# Antibody Fv designs against an Oscillospiraceae antitoxin

The target is a ribbon-helix-helix domain protein from Oscillospiraceae, the antitoxin component of a toxin-antitoxin system.

Target sequence: MNNPVTTREWIGRRRLRASVDRTLGVKVPKAVFDEAEAYARRKMAFQNEVLGLDRGDEYLKLLIPDVIREMALAARYDGRRATA

Starting Fv, numbered sequentially along each chain: VH: QVQLQQSDAELVKPGASVKISCKASGYILKDYDIHWVKQKPEQGLEWIGYIIHYYGYTKYNEKFKGKATLTADKSSSTAYMQLNSLTSEDSAVYFCKMEGQRYWGQGTTLTVSS VL: DIVMTQSQKFMSTSLGNRVSVTCKASQNVNNRLAWFQQKPGQSPKTLIYSASRRASGVPDRFTGSGSGTDFTLTINNVQSEDLAEYFCQQRSSFPRTFGGGTKLEIK

A model of the two together, with the target as the first chain:
Amino acid sequence: MNNPVTTREWIGRRRLRASVDRTLGVKVPKAVFDEAEAYARRKMAFQNEVLGLDRGDEYLKLLIPDVIREMALAARYDGRRATA
Amino acid sequence: QVQLQQSDAELVKPGASVKISCKASGYILKDYDIHWVKQKPEQGLEWIGYIIHYYGYTKYNEKFKGKATLTADKSSSTAYMQLNSLTSEDSAVYFCKMEGQRYWGQGTTLTVSS
Amino acid sequence: DIVMTQSQKFMSTSLGNRVSVTCKASQNVNNRLAWFQQKPGQSPKTLIYSASRRASGVPDRFTGSGSGTDFTLTINNVQSEDLAEYFCQQRSSFPRTFGGGTKLEIK
């Protein structure tokens, strides 16, 4: 279920996206950022709720750039496998 | 199962520094965190801080800022805690642990003796 | 800092009995509460996380309950190996803070 984004959540997400762009040195397309953020938040939620960790935005600033790098690598790998 | 092996007990003089290691083995998440906990005899447990090994990101209990410095060796599964300007108040057993794991490190006893 | 209070410092019980260890937080910690067991001369071990979830390998006679500010660790059918000190820890905010501990003695 998708909840409406509050003003505070929107500001927080914008700061998070800016941090990711700075880390990667490029302006990440919104669709790519949104997909990576969704995956990272699901992973963090599992870690916090099931594994008993307490991760937040500082962890997401570290994780999301890695997810984007892995998404880009996987897309290139899948393209190479499709040559059969 | 993850196992945490800490460095041996230390006997040091006041004013010295010490560096305690915590080596992880077994199945380990790339971005695992190591927490450090202090326990004095017949006293409770105090949380010192943690480090996310892969990223080198740290967070400290304000009580231990300036006393403790957490580092990690990215080329190994080893985290470190350095304790500076030691006094008798720093004499304790220090544990490392991963949250979400049943077992902690075995503990490192630090004795600061004049 | 969130203060965690274990009002009972010592408890005594007999084999096979049921015992409850309580923990109170100075403010709401939701379900972000863990329980640890420390046997004499050993490092602590995690029993419960997220208030009620048992860590892998923990016997089901250990159960955690509560949310918000009031939490309970219940040990059913107490065994001799349950001689230990039990600590709660909140994981809702930093710094992480522990309760003072409850030492369980078995007659």

All structures and binding effects here are computed predictions, not laboratory measurements.

## 1. VL R32M/Y49D

In the starting design, our first incumbent, VL R32 in CDR-L1 hydrogen-bonds to the backbone of target L53, and framework residue VL Y49 rests against target G52. The candidate also carries VL F94R, at a CDR-L3 position with no steady contact. Our model estimates that the three swaps sharply diminish binding.

The candidate cannot be placed reliably on the target. Losing both a hydrogen-bond donor and an aromatic face may loosen the hold on the target's G52–R55 loop.

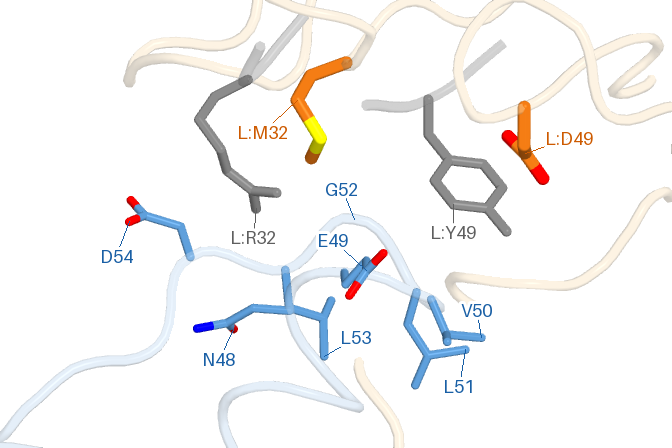
VL R32M/Y49D beside target N48 through D54, with old side chains in gray, new ones in orange and target residues in blue. Dashes in these pictures mark polar contacts in a single prediction; a bond that most other predictions lack is treated as absent in the text.

## 2. VH D33L/Y55F

VH D33 in CDR-H1 forms a salt bridge with target R55. VH Y55 in CDR-H2 lies against target L62 and D66 and hydrogen-bonds to the latter. The binder bearing D33L/Y55F is predicted to far outperform the incumbent, and it replaces it.

The pose shifts. VH L33 meets target L53, while VH F55 spreads over target Y59, L62, L63 and D66, and VH Y54 takes over the hydrogen bond to D66. VH D31 trades its bonds to target R55 and Y59 for one to Q47. This largely greasy helical patch plausibly suits a ring without a hydroxyl, though neither swap is tested alone.

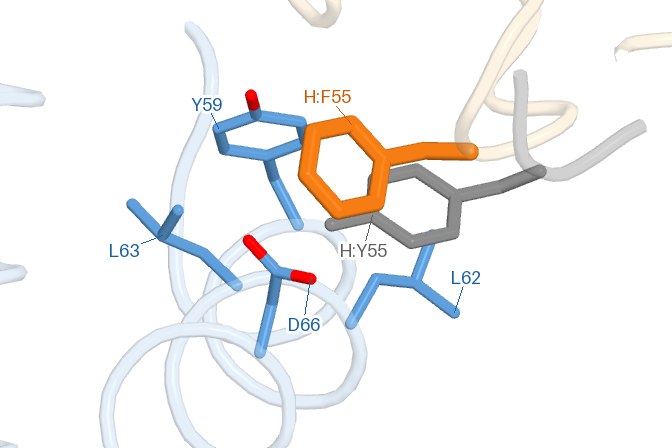
VH Y55F with target Y59, L62, L63 and D66.

## 3. VH L33D/VL N30G/VL R32K

VH L33 touches target L53, and VL N30 in CDR-L1 has no steady partner. VL R32 now lies against target G52 and holds E49 by a salt bridge and a backbone hydrogen bond. Together, these swaps are predicted to disfavor binding, so the incumbent stays.

In a shifted pose, VL K32 pairs with target D54, VH D33 only grazes R55, and VL G30 touches nothing steadily. VH D31 regains target R55 and Y59, but VH I52 and F55 come off Y59. The new charge pairs may not repay the lost packing.

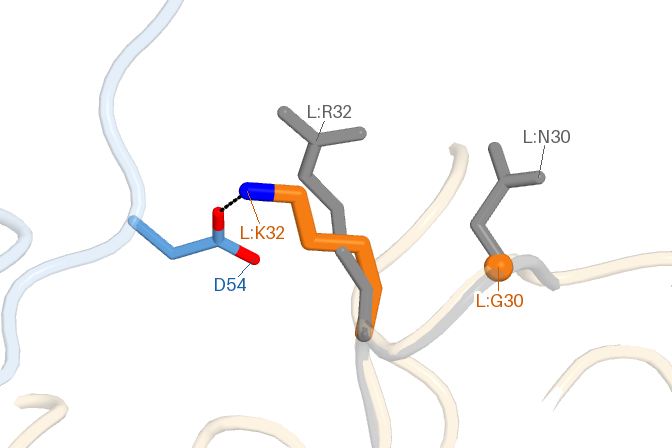
VL R32K/N30G with target D54, the old binder superposed on the new pose.

## 4. VH L33D/VL N30G/VL S92D

The same two swaps at VH L33, which touches target L53, and the unengaged VL N30 now accompany one at VL S92, a CDR-L3 residue that brushes target G52. If all three are made, the binder is expected to bind much worse.

No dependable pose emerges. VL D92 could bring an unwelcome negative charge near a loop that already carries target D54.

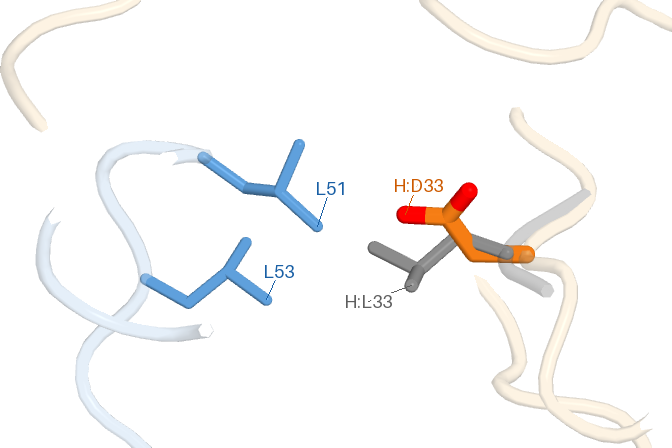
VH L33D superposed on the earlier design's pose, with target L51 and L53.

## 5. VL R32P/F94M

VL R32 engages target E49 and G52, while VL F94 lies against target L53 and D54 in the incumbent's pose. The R32P/F94M variant's affinity is estimated to be far lower than the incumbent's.

Its position on the target is uncertain. Proline cannot supply arginine's salt bridge or hydrogen bond and may bend CDR-L1, while methionine gives up a flat packing surface.

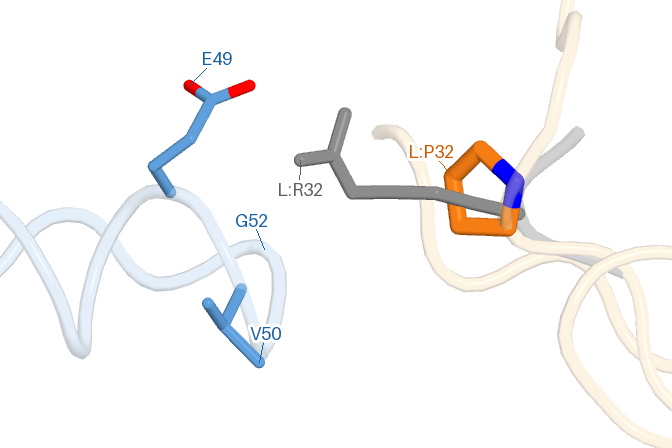
VL R32P superposed on the earlier design's pose, with target E49, V50 and G52.

## 6. VH Y57Q/VL R96I

VH Y57 in CDR-H2 sits against target R55, E58, Y59 and L62. VL R96 in CDR-L3 hydrogen-bonds to the backbone of target L51 and G52. Our model estimates that this pair greatly weakens binding.

The candidate finds no settled pose. Glutamine lacks the ring's broad surface and isoleucine's side chain cannot donate hydrogen bonds, so either loss could be responsible.

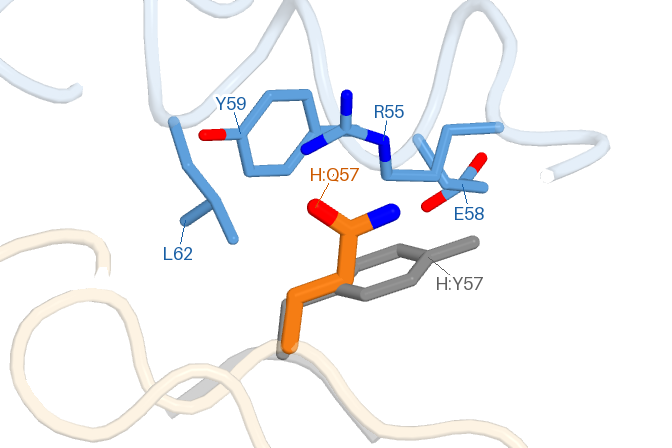
VH Y57Q superposed on the earlier design's pose, with target R55, E58, Y59 and L62.

## 7. VH K30P/F55Y

VH K30 in CDR-H1 forms salt bridges with target D66 and E70, and VH F55 covers the patch of Y59, L62, L63 and D66. The binder bearing K30P/F55Y is predicted to fall far short of the incumbent.

Its placement is unreliable. Proline removes the charge facing the acidic pair, and the restored hydroxyl may sit poorly among the target's leucines.

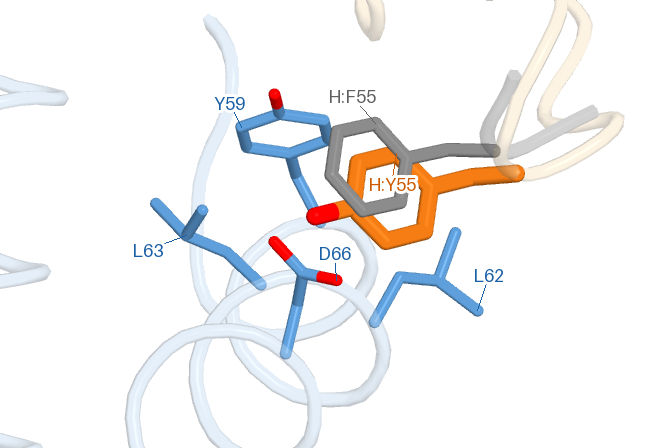
VH F55Y superposed on the earlier design's pose, with target Y59, L62, L63 and D66.

## 8. VH Y57A/VL R91F

VH Y57 contacts target R55, E58, Y59 and L62, whereas VL R91 in CDR-L3 only skims target L51 and G52. In the model, these swaps strongly disfavor binding.

No trustworthy pose results. As in candidate 6, an aromatic ring and an arginine vanish together. That suggests the ring at VH 57 matters, without separating it from the VL swap.

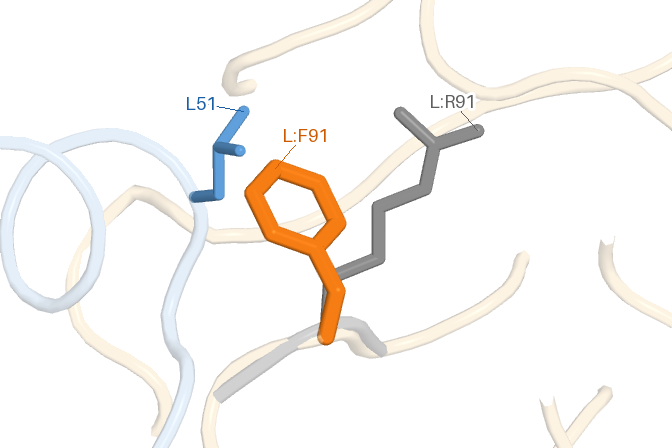
VL R91F superposed on the earlier design's pose, with target L51.

## 9. VH L33D/VH H53P/VL N30G

VH L33 touches target L53. Neither VH H53 in CDR-H2 nor VL N30 has a steady contact. If these swaps are made, the binder is predicted to bind better, and this candidate becomes the incumbent.

The pose shifts, and VH D33 and D31 both form salt bridges with target R55. VH L29 gains target L51, while VH K30 lets go of D66 and E70. VH P53 and VL G30 make no steady contact themselves.

L33D and N30G also appear in the losing candidates 3 and 4, so their context matters. Proline may shape CDR-H2 helpfully, but those candidates each carry another VL swap, so H53P is not isolated.

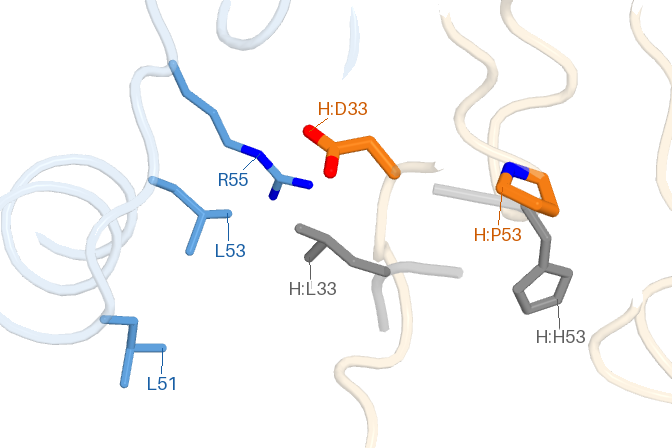
VH L33D/H53P with target L51, L53 and R55.

## 10. VH D31S/Y57W

VH D31 now forms salt bridges with target K43 and R55, bonds to R55 through its own backbone, and both hydrogen-bonds to and leans on Y59. VH Y57 hydrogen-bonds to target E58 and touches L62. The D31S/Y57W variant's estimated affinity is far below the incumbent's.

The model cannot place it with confidence. Serine has no charge to offer the basic pair, and tryptophan adds bulk while dropping tyrosine's hydroxyl.

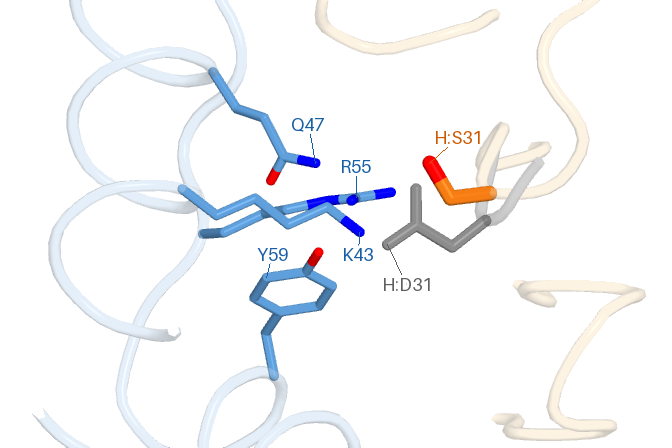
VH D31S superposed on the earlier design's pose, with target K43, Q47, R55 and Y59.

## 11. VH D33E/G100E

VH D33 pairs with target R55, and VH G100 in CDR-H3 lightly touches target L51, G52 and L53. Our model estimates that D33E/G100E reduces binding by a wide margin.

The pose is unresolved. Glutamate at VH 33 keeps the charge but may overreach. At VH 100 it may crowd the target loop and add repulsion, since neighboring VH E99 is already close to target D54.

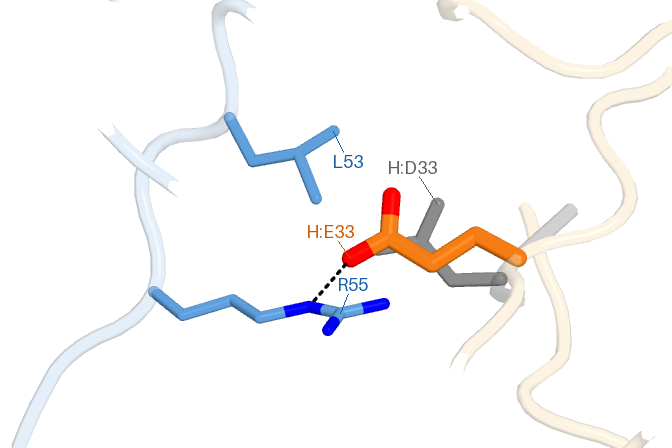
VH D33E with target L53 and R55.

## 12. VH F55Y/VH G100T/VL F94L

VH F55 covers target Y59, L62, L63 and D66. VH G100 grazes target L51 through L53, and VL F94 grazes E58. The binder bearing these swaps is predicted to underperform the incumbent.

VH Y55 gains a hydrogen bond to target D66 but leaves L63. VH T100 only brushes target L51, and VL L94 meets L53. The pose shifts, bringing VH Y50 onto target L53 and R55 and VH K30 back to D66. However, VH L29 loses target L51, and VH D31 loses K43 and its backbone bond to R55, which may outweigh the gains.

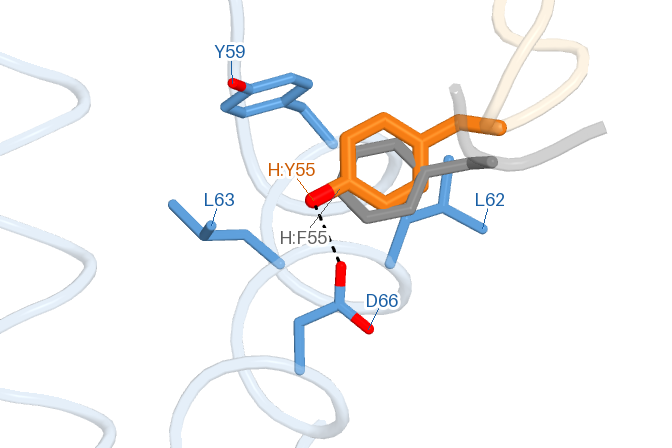
VH F55Y with target Y59, L62, L63 and D66.

## 13. VH D31Q/VH Y54F/VL Y49N

VH D31 holds target K43, R55 and Y59. VH Y54 in CDR-H2 lies against and hydrogen-bonds to target D66, and VL Y49 rests on G52. This combination is predicted to strongly disfavor binding.

VH Q31 keeps only the backbone bond to target R55. VH F54 still touches target D66 but cannot hydrogen-bond to it, and VL N49 stays on G52. VH L29 also loses target L51, and VL R53 loses its bond to the backbone of target E49. Stripping out these polar links probably costs more than near-matching shapes preserve.

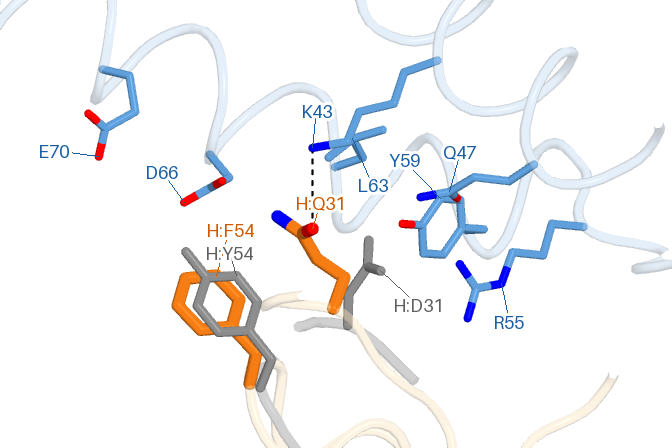
VH D31Q/Y54F with target K43, Q47, R55, Y59, L63, D66 and E70.

## 14. VH D31E/VL Y49E

These swaps again alter VH D31, the partner of target K43, R55 and Y59, and VL Y49, which lies on target G52. If both are made, the binder is expected to bind worse.

VH E31 keeps the salt bridge to target K43, the backbone bond to R55 and the packing against Y59. It loses the R55 salt bridge and the Y59 hydrogen bond, suggesting that aspartate's shorter reach fits better. VL E49 scarcely reaches target G52, VL R53 loses its backbone bond, and VH K30 comes near the like-charged target K43.

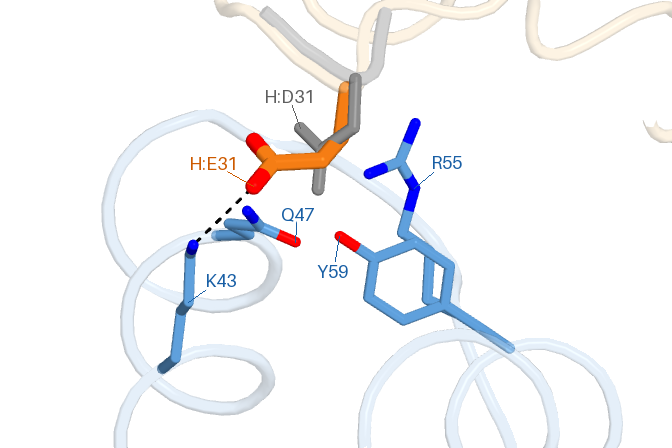
VH D31E with target K43, Q47, R55 and Y59.

## 15. VH D33G/VH I52V/VL S50R

VH D33 pairs with target R55. VH I52 in CDR-H2 brushes target Y59 and L62, and VL S50 in CDR-L2 brushes N48. This variant's affinity is estimated to be much lower than the incumbent's.

VL R50 nonetheless forms a salt bridge with target E49 and hydrogen-bonds to the backbone of N48 and L53. VH G33 hardly touches target R55, which pairs with VH E99 instead, and VH V52 has no steady contact. VH D31 also loses target K43, and VH F55 loses L63. The VH losses may dominate, though the contacts do not clearly explain so large a drop.

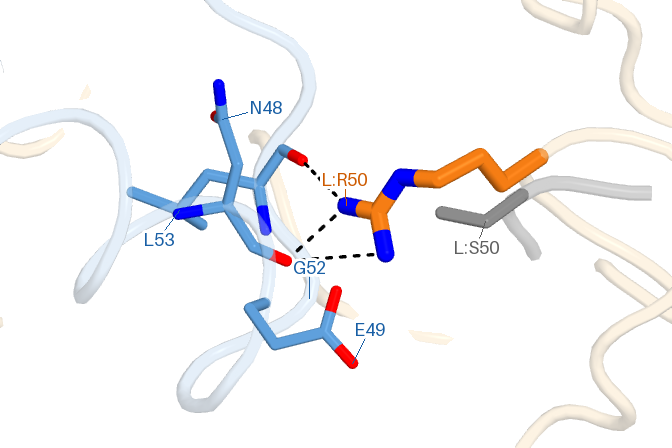
VL S50R with target N48, E49, G52 and L53.

## 16. VH Y32D/F55Y

VH Y32 in CDR-H1 only grazes target R55, while VH F55 covers Y59, L62, L63 and D66. Our model estimates that Y32D/F55Y cuts binding substantially.

VH D32 brushes target L53 and R55 without forming a salt bridge. VH Y55 keeps only target L62 and D66, and VH Y54 stops packing against D66. Reduced coverage of the helix is a likely cause, although VH Y32 may also support its own loop.

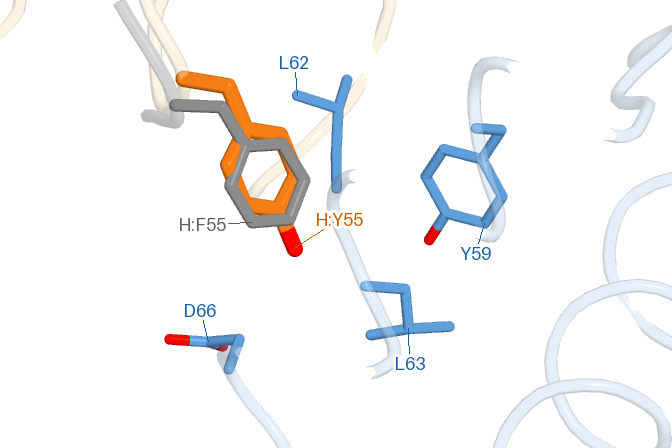
VH F55Y with target Y59, L62, L63 and D66.

## 17. VH L29P/K30P

VH L29 in CDR-H1 touches target L51, and VH K30 has no steady contact in the incumbent. The binder bearing L29P/K30P is predicted to do worse than the incumbent.

Neither proline engages the target steadily, and the other contacts hold. The likely costs are the lost hydrophobic contact with target L51 and a constrained backbone just before VH D31.

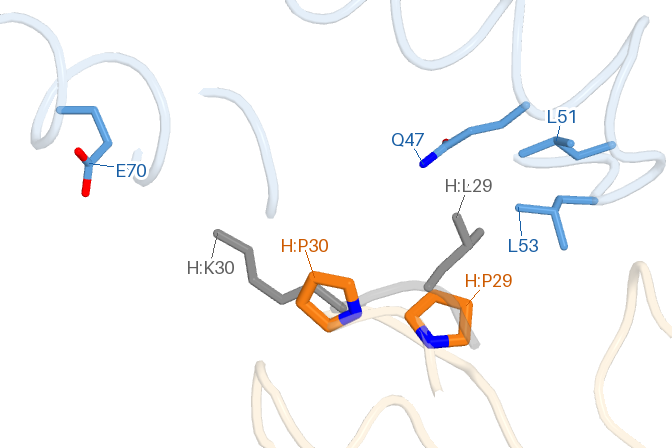
VH L29P/K30P with target Q47, L51, L53 and E70.

## 18. VH D33Y/Y57D

VH D33 forms its salt bridge with target R55, and VH Y57 engages target E58 and L62. The model predicts that D33Y/Y57D heavily disfavors binding.

No reliable pose is found. Tyrosine at VH 33 removes a charge partner for target R55, while aspartate at VH 57 gives up the ring and could repel target E58.

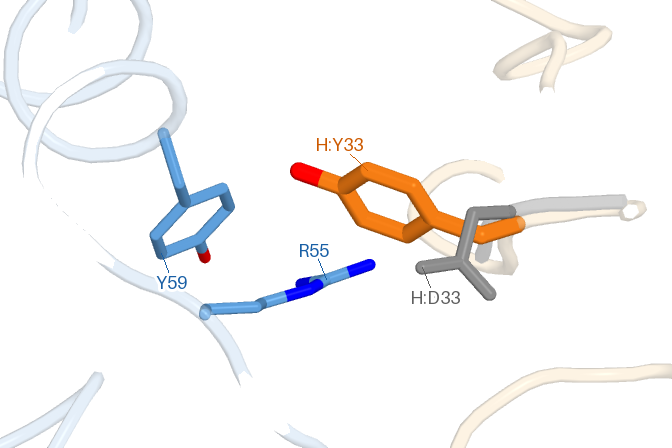
VH D33Y superposed on the earlier design's pose, with target R55 and Y59.

## The resulting design

Candidate 9 is the best overall, with predicted binding far better than the start and a moderately confident interface. It carries VH H53P/Y55F and VL N30G, with VH 33 back at its original aspartate.

Final sequence: VH: QVQLQQSDAELVKPGASVKISCKASGYILKDYDIHWVKQKPEQGLEWIGYIIPYFGYTKYNEKFKGKATLTADKSSSTAYMQLNSLTSEDSAVYFCKMEGQRYWGQGTTLTVSS VL: DIVMTQSQKFMSTSLGNRVSVTCKASQNVGNRLAWFQQKPGQSPKTLIYSASRRASGVPDRFTGSGSGTDFTLTINNVQSEDLAEYFCQQRSSFPRTFGGGTKLEIK

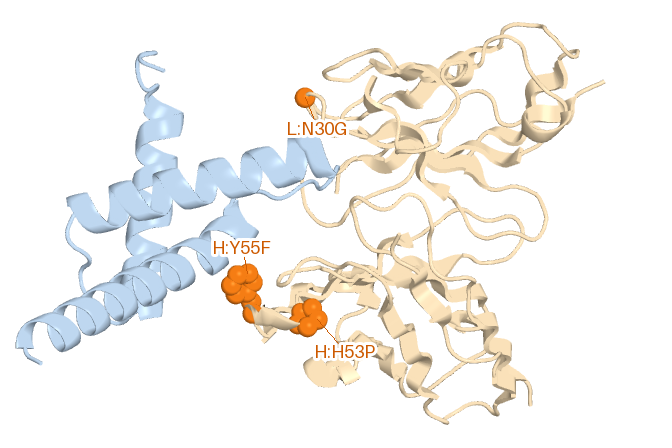
The whole final complex, with the target in pale blue, the binder in pale orange and side chains that differ from the start as orange spheres.

## What this target wants

Every candidate combines swaps, so these preferences are inferred from patterns in the predictions.

Around target K43, R55 and Y59, the predictions favor a short acidic side chain at VH 31. Candidates with serine, glutamine or glutamate there all lose. Aspartate at VH 33 adds another salt bridge to R55, although leucine also features in a winning candidate with a different pose.

Along the target helix from E58 to D66, they favor aromatic rings. VH F55 covers the hydrophobic patch, while the tyrosines at VH 54 and 57 offer hydroxyls to target D66 and E58. Every candidate that restores tyrosine at VH 55 or replaces VH Y57 loses.

Around the target loop, they favor positive charge and hydrogen-bond donors. VL R32 and R91 pair with target D54, VL R96 bonds to its backbone, and VL R53 bonds to the backbone of target E49. VL Y49 on target G52 and VH L29 on target L51 supply packing.

The predictions argue against adding acids near this loop, enlarging VH G100, placing prolines at VH 29 and 30 or VL 32, and accepting new contacts at the expense of those made by VH D31 and F55.